Designing a minibinder against an HTH cro/C1-type domain-containing protein

The binder covered a largely nonpolar surface of this helix-turn-helix protein, formed by helices and neighboring loops near the start of its chain. The binder had 63 residues and faced the target with its first and third helices. All structures and outcomes here were computed, and none was tested by experiment.

Target sequence: MEDYIIGIGKRIREIRKEKGLTINTVASSAEVSNGLISRVENGRTIPSLPVLLNIIAALDTEVASFFNSLPQGGKTAFIVSRKEEHAIIEKEDDAKGFQYKSIFGKSLSSIAFEAVLLEIQPGSERGKVETDAYEFKYMLSGSCVYNIGDEEVTLHQGDSIFFDGRIPHVPINRTTAPTSMLVLYFYLKDAEN

Starting binder: NEREELRELFEFLKGIAYEVVKQKGSEKAQELYDQFIYEAERAKNEDELQKAFQDFIKKILAQ

Predicted complex (target, then binder):
């Protein structure tokens, strides 16, 4: 089940981006909330079959074709993500100077997670955000200042931080060189109830 | 538990297969569905169940 959950969400996102559709457009056509589409795409929620079929229809894709395009084969003992295959993720005007590259995602029975590389250019700034996930960050190079709630913490190369992303937060690169970090998002799966 | 999870996956894939047959609307699609159900009911684990489903999808699209 879990391999299909991740594959379904990833494929929905791929088709949506390929066709230039926004989350809002797909959600409106499928008669569901934007939040549901986002959670499905990130592997946080298993859509019911009727909901999934509505989403596939909103993407203007045949059901058989949709499932044929999912990753084939059984479970493997491991996942390899090659550097050359890390895809740039473009988010809503992430402010100039923020670049995200996807490494991989995995959905397990009670949790889904996503591994991302984040690079922040000098002087970049963005408002605080809330992410419905726990976040682990490991500084690969450079330094940054994290504002989390009312607290501020400086991280240097080799430092790490773990926090509840629902607390308003933002990383700030106050240095003169790019900073980069490994980011793990941990999404708790919603109960069906 | 493993048995409950296998049953849940089977019901989910069965529902998808049913919709696929409905969209194709042919006697051949119904035959492929019956083959899928036969194999899926005998699947011992998720890998065998997924293989049965993927074989069904490939045969549907090969028409």

Each design was compared with the parent sequence, meaning the best binder up to that point.

The first design combined I16R and E19S, and predicted binding was far weaker. Binder Ile16 had rested against target Phe67, and binder Glu19 against target Leu53. No reliable binding pose emerged, perhaps because arginine brought a charge into a greasy patch while serine offered little surface for packing.

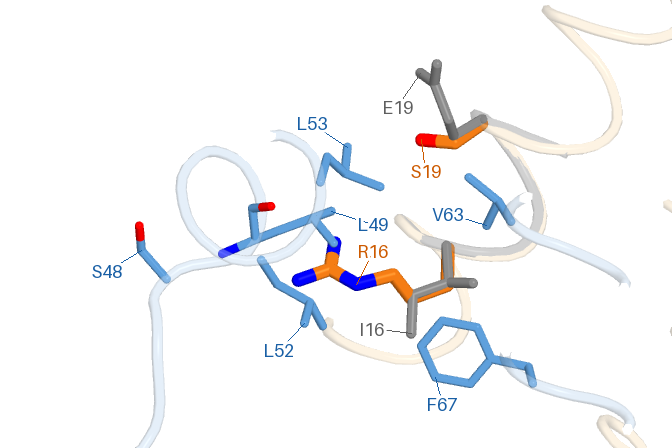
I16R and E19S overlaid on the parent pose near target Leu53 and Phe67, with old side chains gray, new ones orange and target residues blue. Here and below, any dashes link polar atoms that lie close in one sampled model; the discussion ignores those that don't recur across predictions.

E8M, Q23L and E46M together ranked much lower, with no dependable pose. The binder's two glutamates had only grazed target Met1, while its Gln23 had packed against target Val63. All three edits removed polar groups, but the contacts did not explain the loss.

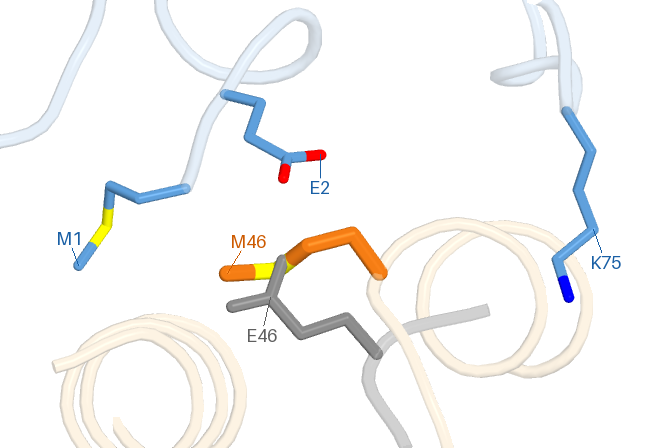
E46M beside target Met1, Glu2 and Lys75.

Pairing E19D with Q50E was expected to reduce affinity sharply and left the binder's placement uncertain. Aspartate may have been too short to reach target Leu53, and glutamate put a charge where binder Gln50 had lain against target Tyr4.

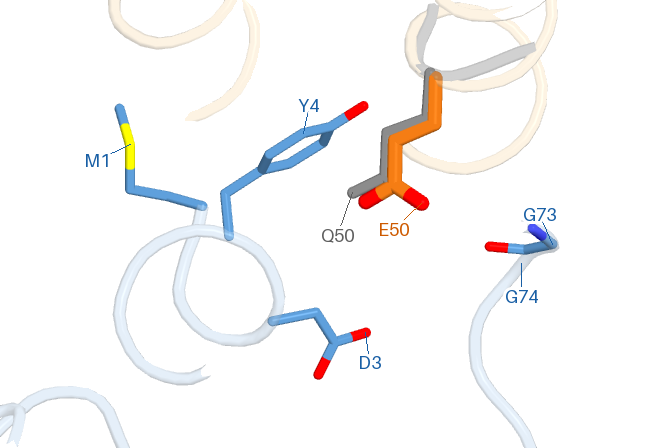
Q50E overlaid on the parent pose near target Asp3 and Tyr4.

The combination of L9H, E46D and I57V was predicted to be tolerated, ranking about level with the parent sequence. Binder His9 packed on target Met1 as leucine had, and binder Asp46 gained a hydrogen bond to that methionine's backbone. The shorter Val57 kept target Ala64 and Asn68 but lost Phe67, so gains and losses may have canceled. These edits were not kept.

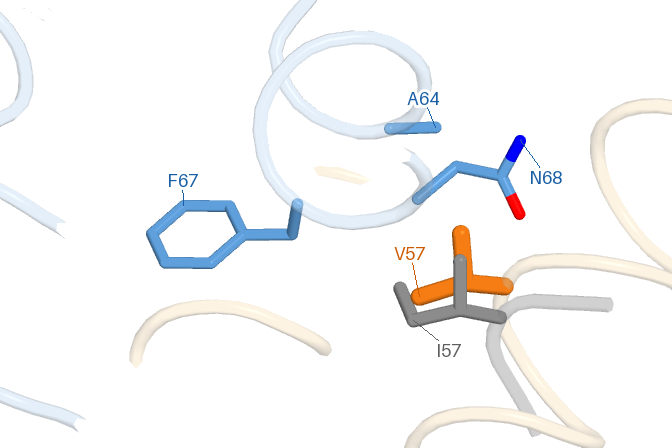
I57V beside target Ala64, Phe67 and Asn68.

With L9V, F12L and L13I, predicted binding became much weaker and no convincing pose remained. Binder Phe12 had packed against target Ile8 and Leu52, while binder Leu9 touched target Met1 and binder Leu13 brushed target Tyr4. Smaller side chains at 9 and 12 may have left this patch underfilled.

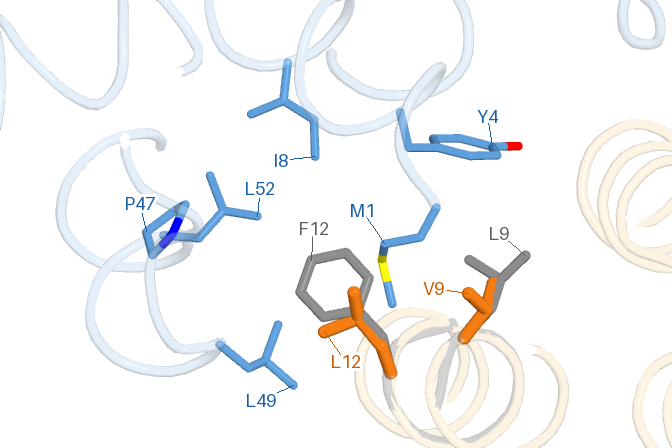
F12L and L9V overlaid on the parent pose near target Met1, Ile8 and Leu52.

F12L, Q50N and L61F were predicted to be very damaging as a set, again leaving no trustworthy pose. They shortened the binder side chains facing target Leu52 and Tyr4 and placed a bulky ring where leucine had met target Ala64 and Asn68. The recurrence of F12L made it a suspect without isolating it.

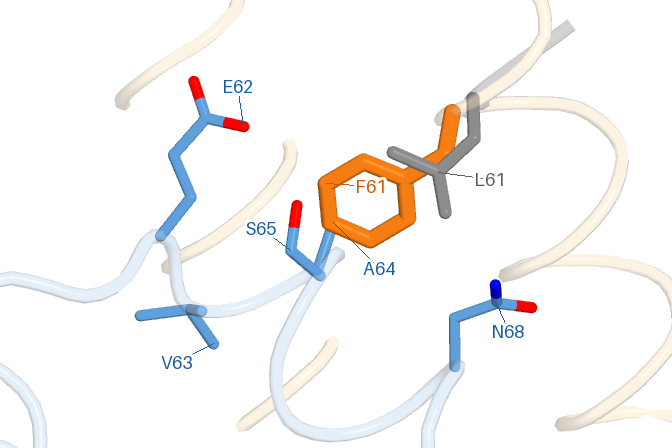
L61F overlaid on the parent pose near target Ala64 and Asn68.

A design carrying I16M, V20L and L61R ranked far lower and could not be placed with confidence. The original binder residues had covered target Val63, Ala64, Phe67 and Asn68. Every replacement was longer, which may have crowded that helix.

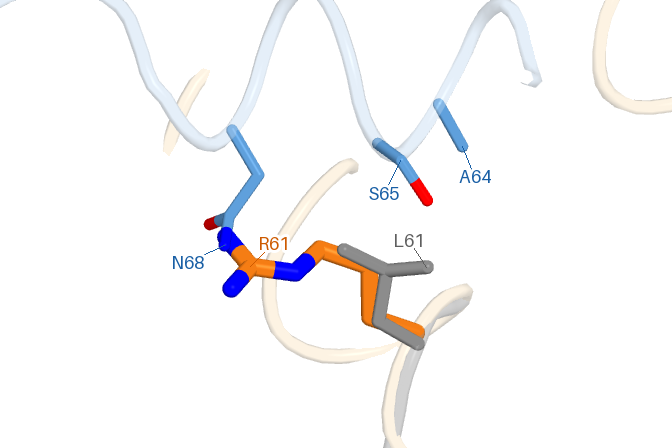
L61R overlaid on the parent pose near target Ala64, Ser65 and Asn68.

F12W, L13H and Y18K together were expected to enhance affinity, and this design became the parent sequence. Binder Trp12 packed against target Leu49 and Leu52, whereas phenylalanine had met Ile8 and Leu52, and its broader ring plausibly suited this leucine-lined surface. Binder His13 still only brushed target Tyr4, and neither residue at 18 made a lasting contact. Farther along, binder Gln23 gained a hydrogen bond to the backbone of target Val63.

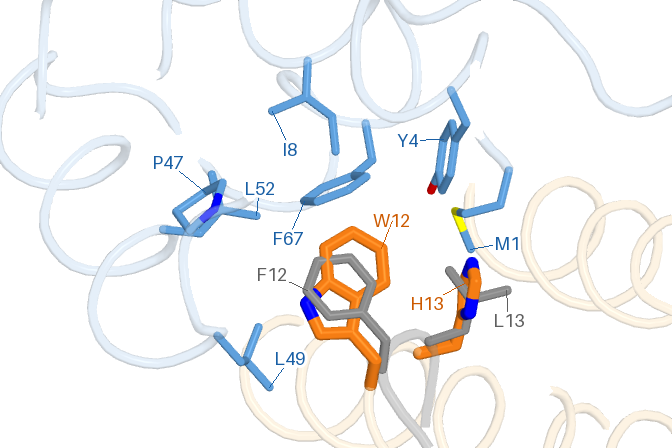
F12W and L13H among target Tyr4, Ile8, Leu49 and Leu52.

For L9A, E19R and E46L, predicted binding was far weaker, with no credible pose. Alanine trimmed the side chain covering target Met1, and leucine could not replace the hydrogen bond from binder Glu46 to that residue's backbone. Arginine also reversed the charge beside target Leu53 and Val63.

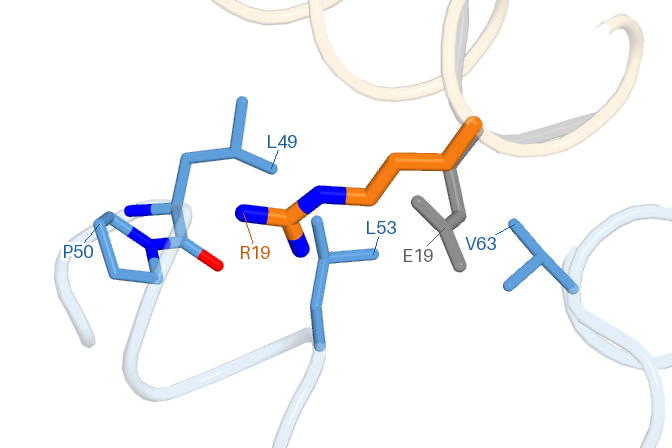
E19R overlaid on the parent pose near target Leu53 and Val63.

Combining E19Y, F53Y and K58R was expected to reduce affinity greatly. Binder Tyr19 still lay against target Leu53 and Val63, but binder Tyr53 scarcely reached target Phe67, where phenylalanine had packed. Binder Arg58 lost the lysine's hydrogen bond to target Gln72, and binder Gln23 lost its hold on target Val63.

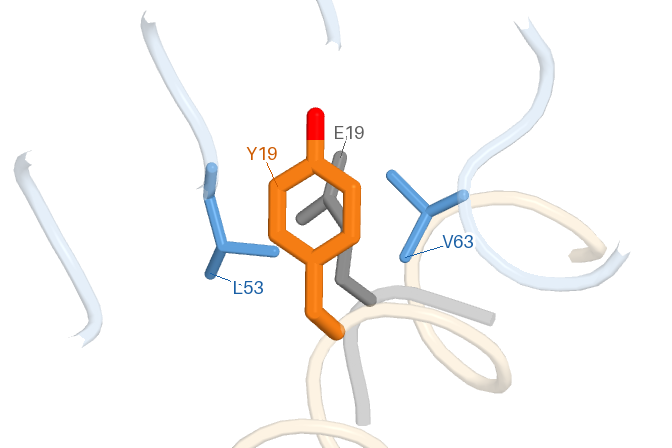
E19Y beside target Leu53 and Val63.

F53Y, Q54S and I57Y also ranked far below the parent sequence. Binder Tyr57 traded target Ala64 for Phe67, while binder position 54 made only faint contacts before and after. Binder Tyr53 again failed to pack on target Phe67, suggesting that its added hydroxyl fitted poorly in this nonpolar spot.

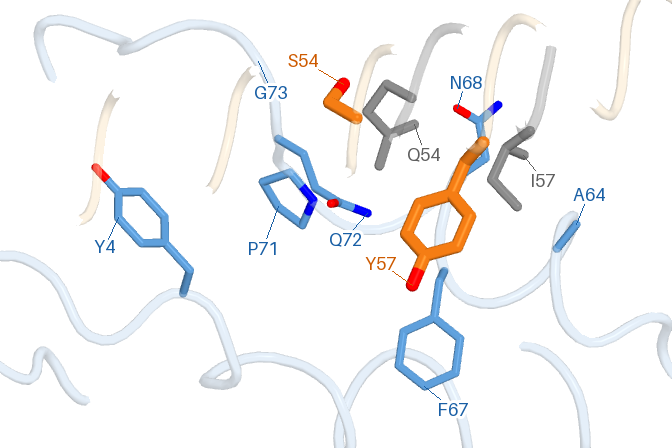
I57Y and Q54S near target Phe67, Asn68 and Gln72.

L9H, E46D and Q50I were predicted to be advantageous and were carried forward. Binder Ile50 packed on target Met1 and Tyr4, where glutamine had made only glancing contacts. Binder His9 and Asp46 both lay against target Met1, although the hydrogen bond from position 46 was lost. Binder Trp12 added packing on target Ile46 and a hydrogen bond to the backbone of target Pro47, and binder Ile16 reached target Leu52. Since L9H and E46D had appeared in a neutral design, the nonpolar Ile50 was a plausible contributor, though the backgrounds differed.

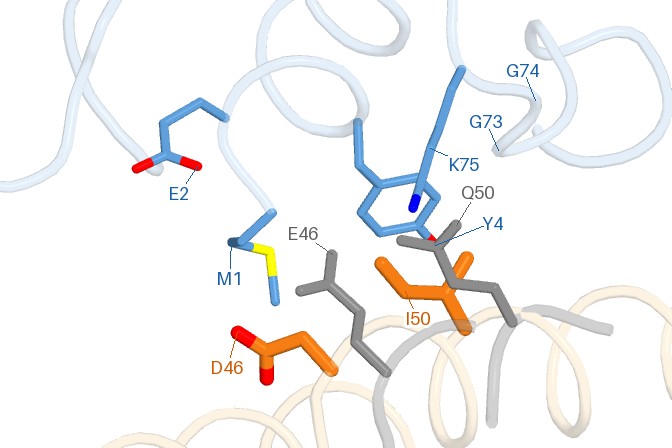
Q50I and E46D near target Met1 and Tyr4.

H13I with I16K was predicted to be severely damaging and gave no reliable pose. By now binder His13 packed on target Tyr4 and hydrogen-bonded to it, a bond that isoleucine's side chain could not make. Lysine, like arginine earlier, probably suited the nonpolar surroundings of target Leu49, Leu52 and Phe67 poorly.

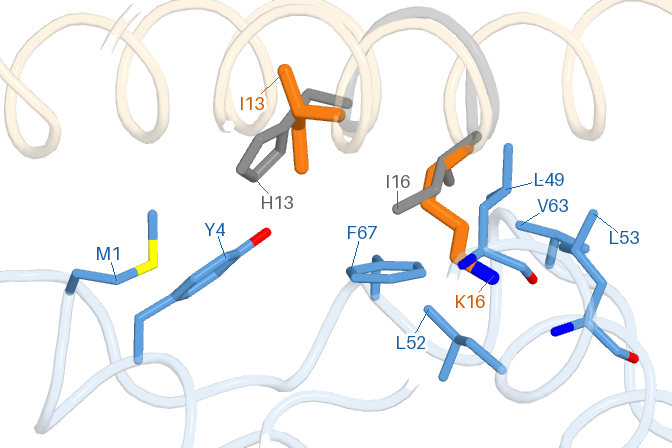
I16K and H13I overlaid on the parent pose near target Tyr4, Leu52 and Phe67.

With I37V and L61A, predicted binding was stronger, and both edits entered the parent sequence. Binder position 37, on the second helix, had no lasting target contact either way. Binder Ala61 kept target Asn68 but gave up Ala64, which binder Ile57 also lost. The contacts did not explain the gain.

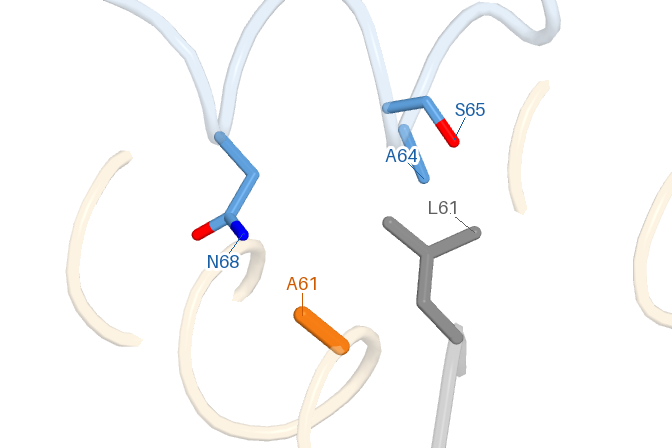
L61A beside target Ala64, Ser65 and Asn68.

H13L, Q23E and D55N ranked much lower. Binder Leu13 lost the histidine's hydrogen bond and packing with target Tyr4. Binder Glu23 hydrogen-bonded to the backbone of target Val63 and Ala64, but sat near target Glu62, where like charges probably repelled. Binder position 55 stayed clear of the target.

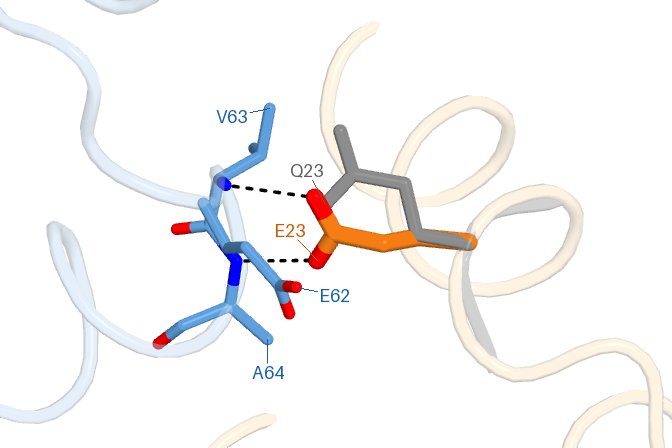
Q23E beside target Glu62, Val63 and Ala64.

H9L, W12F and K58N were expected to reduce affinity. Binder Leu9 still covered target Met1, and binder position 58 remained marginal. Binder Phe12 kept target Leu49 and Leu52 but lost Ile8 and, lacking tryptophan's ring NH, the hydrogen bond to Pro47. Binder Ile16 also slipped off target Leu52. This supported a role for tryptophan without separating it from the other edits.

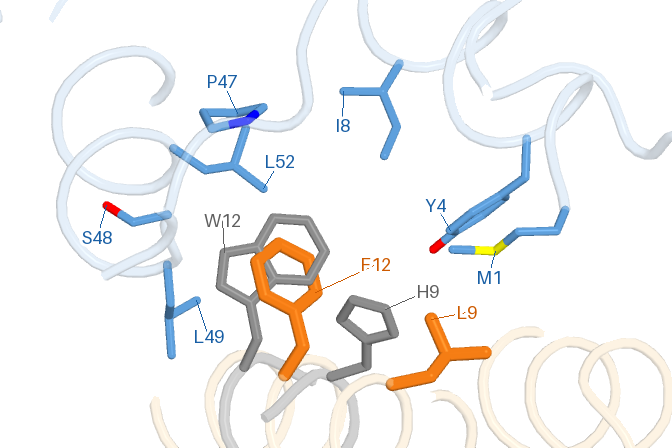
W12F and H9L near target Met1, Ile8, Pro47 and Leu52.

The best design overall carried L9H, F12W, L13H, Y18K, I37V, E46D, Q50I and L61A. It ranked far above the starting binder, and its interface was predicted with confidence.

Final binder: NEREELREHFEWHKGIAKEVVKQKGSEKAQELYDQFVYEAERAKNDDELIKAFQDFIKKIAAQ

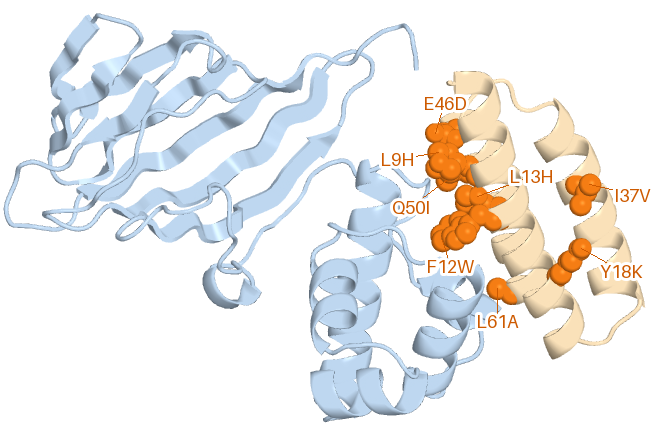
The final complex, with the target pale blue, the binder pale orange and side chains that differ from the start shown as orange spheres.

Because edits always came in groups, preferences at single positions remained inferences. On the binder's first helix, the predictions favored tryptophan at 12, against target Ile8, Leu49, Leu52 and the Pro47 backbone, and histidine at 13 to bond with target Tyr4. They kept compact nonpolar Ile16 and Val20 over target Phe67 and Val63, Glu19 against target Leu53, and neutral Gln23 at the target's Val63 backbone. Histidine or leucine at 9 covered target Met1.

On the third helix, they favored isoleucine at 50 against target Met1 and Tyr4, Phe53 and Ile57 against target Phe67, and a small alanine at 61. They argued against a positive charge at 16, a negative charge near target Glu62, leucine at 12, tyrosine at 53 and bulky side chains at 61.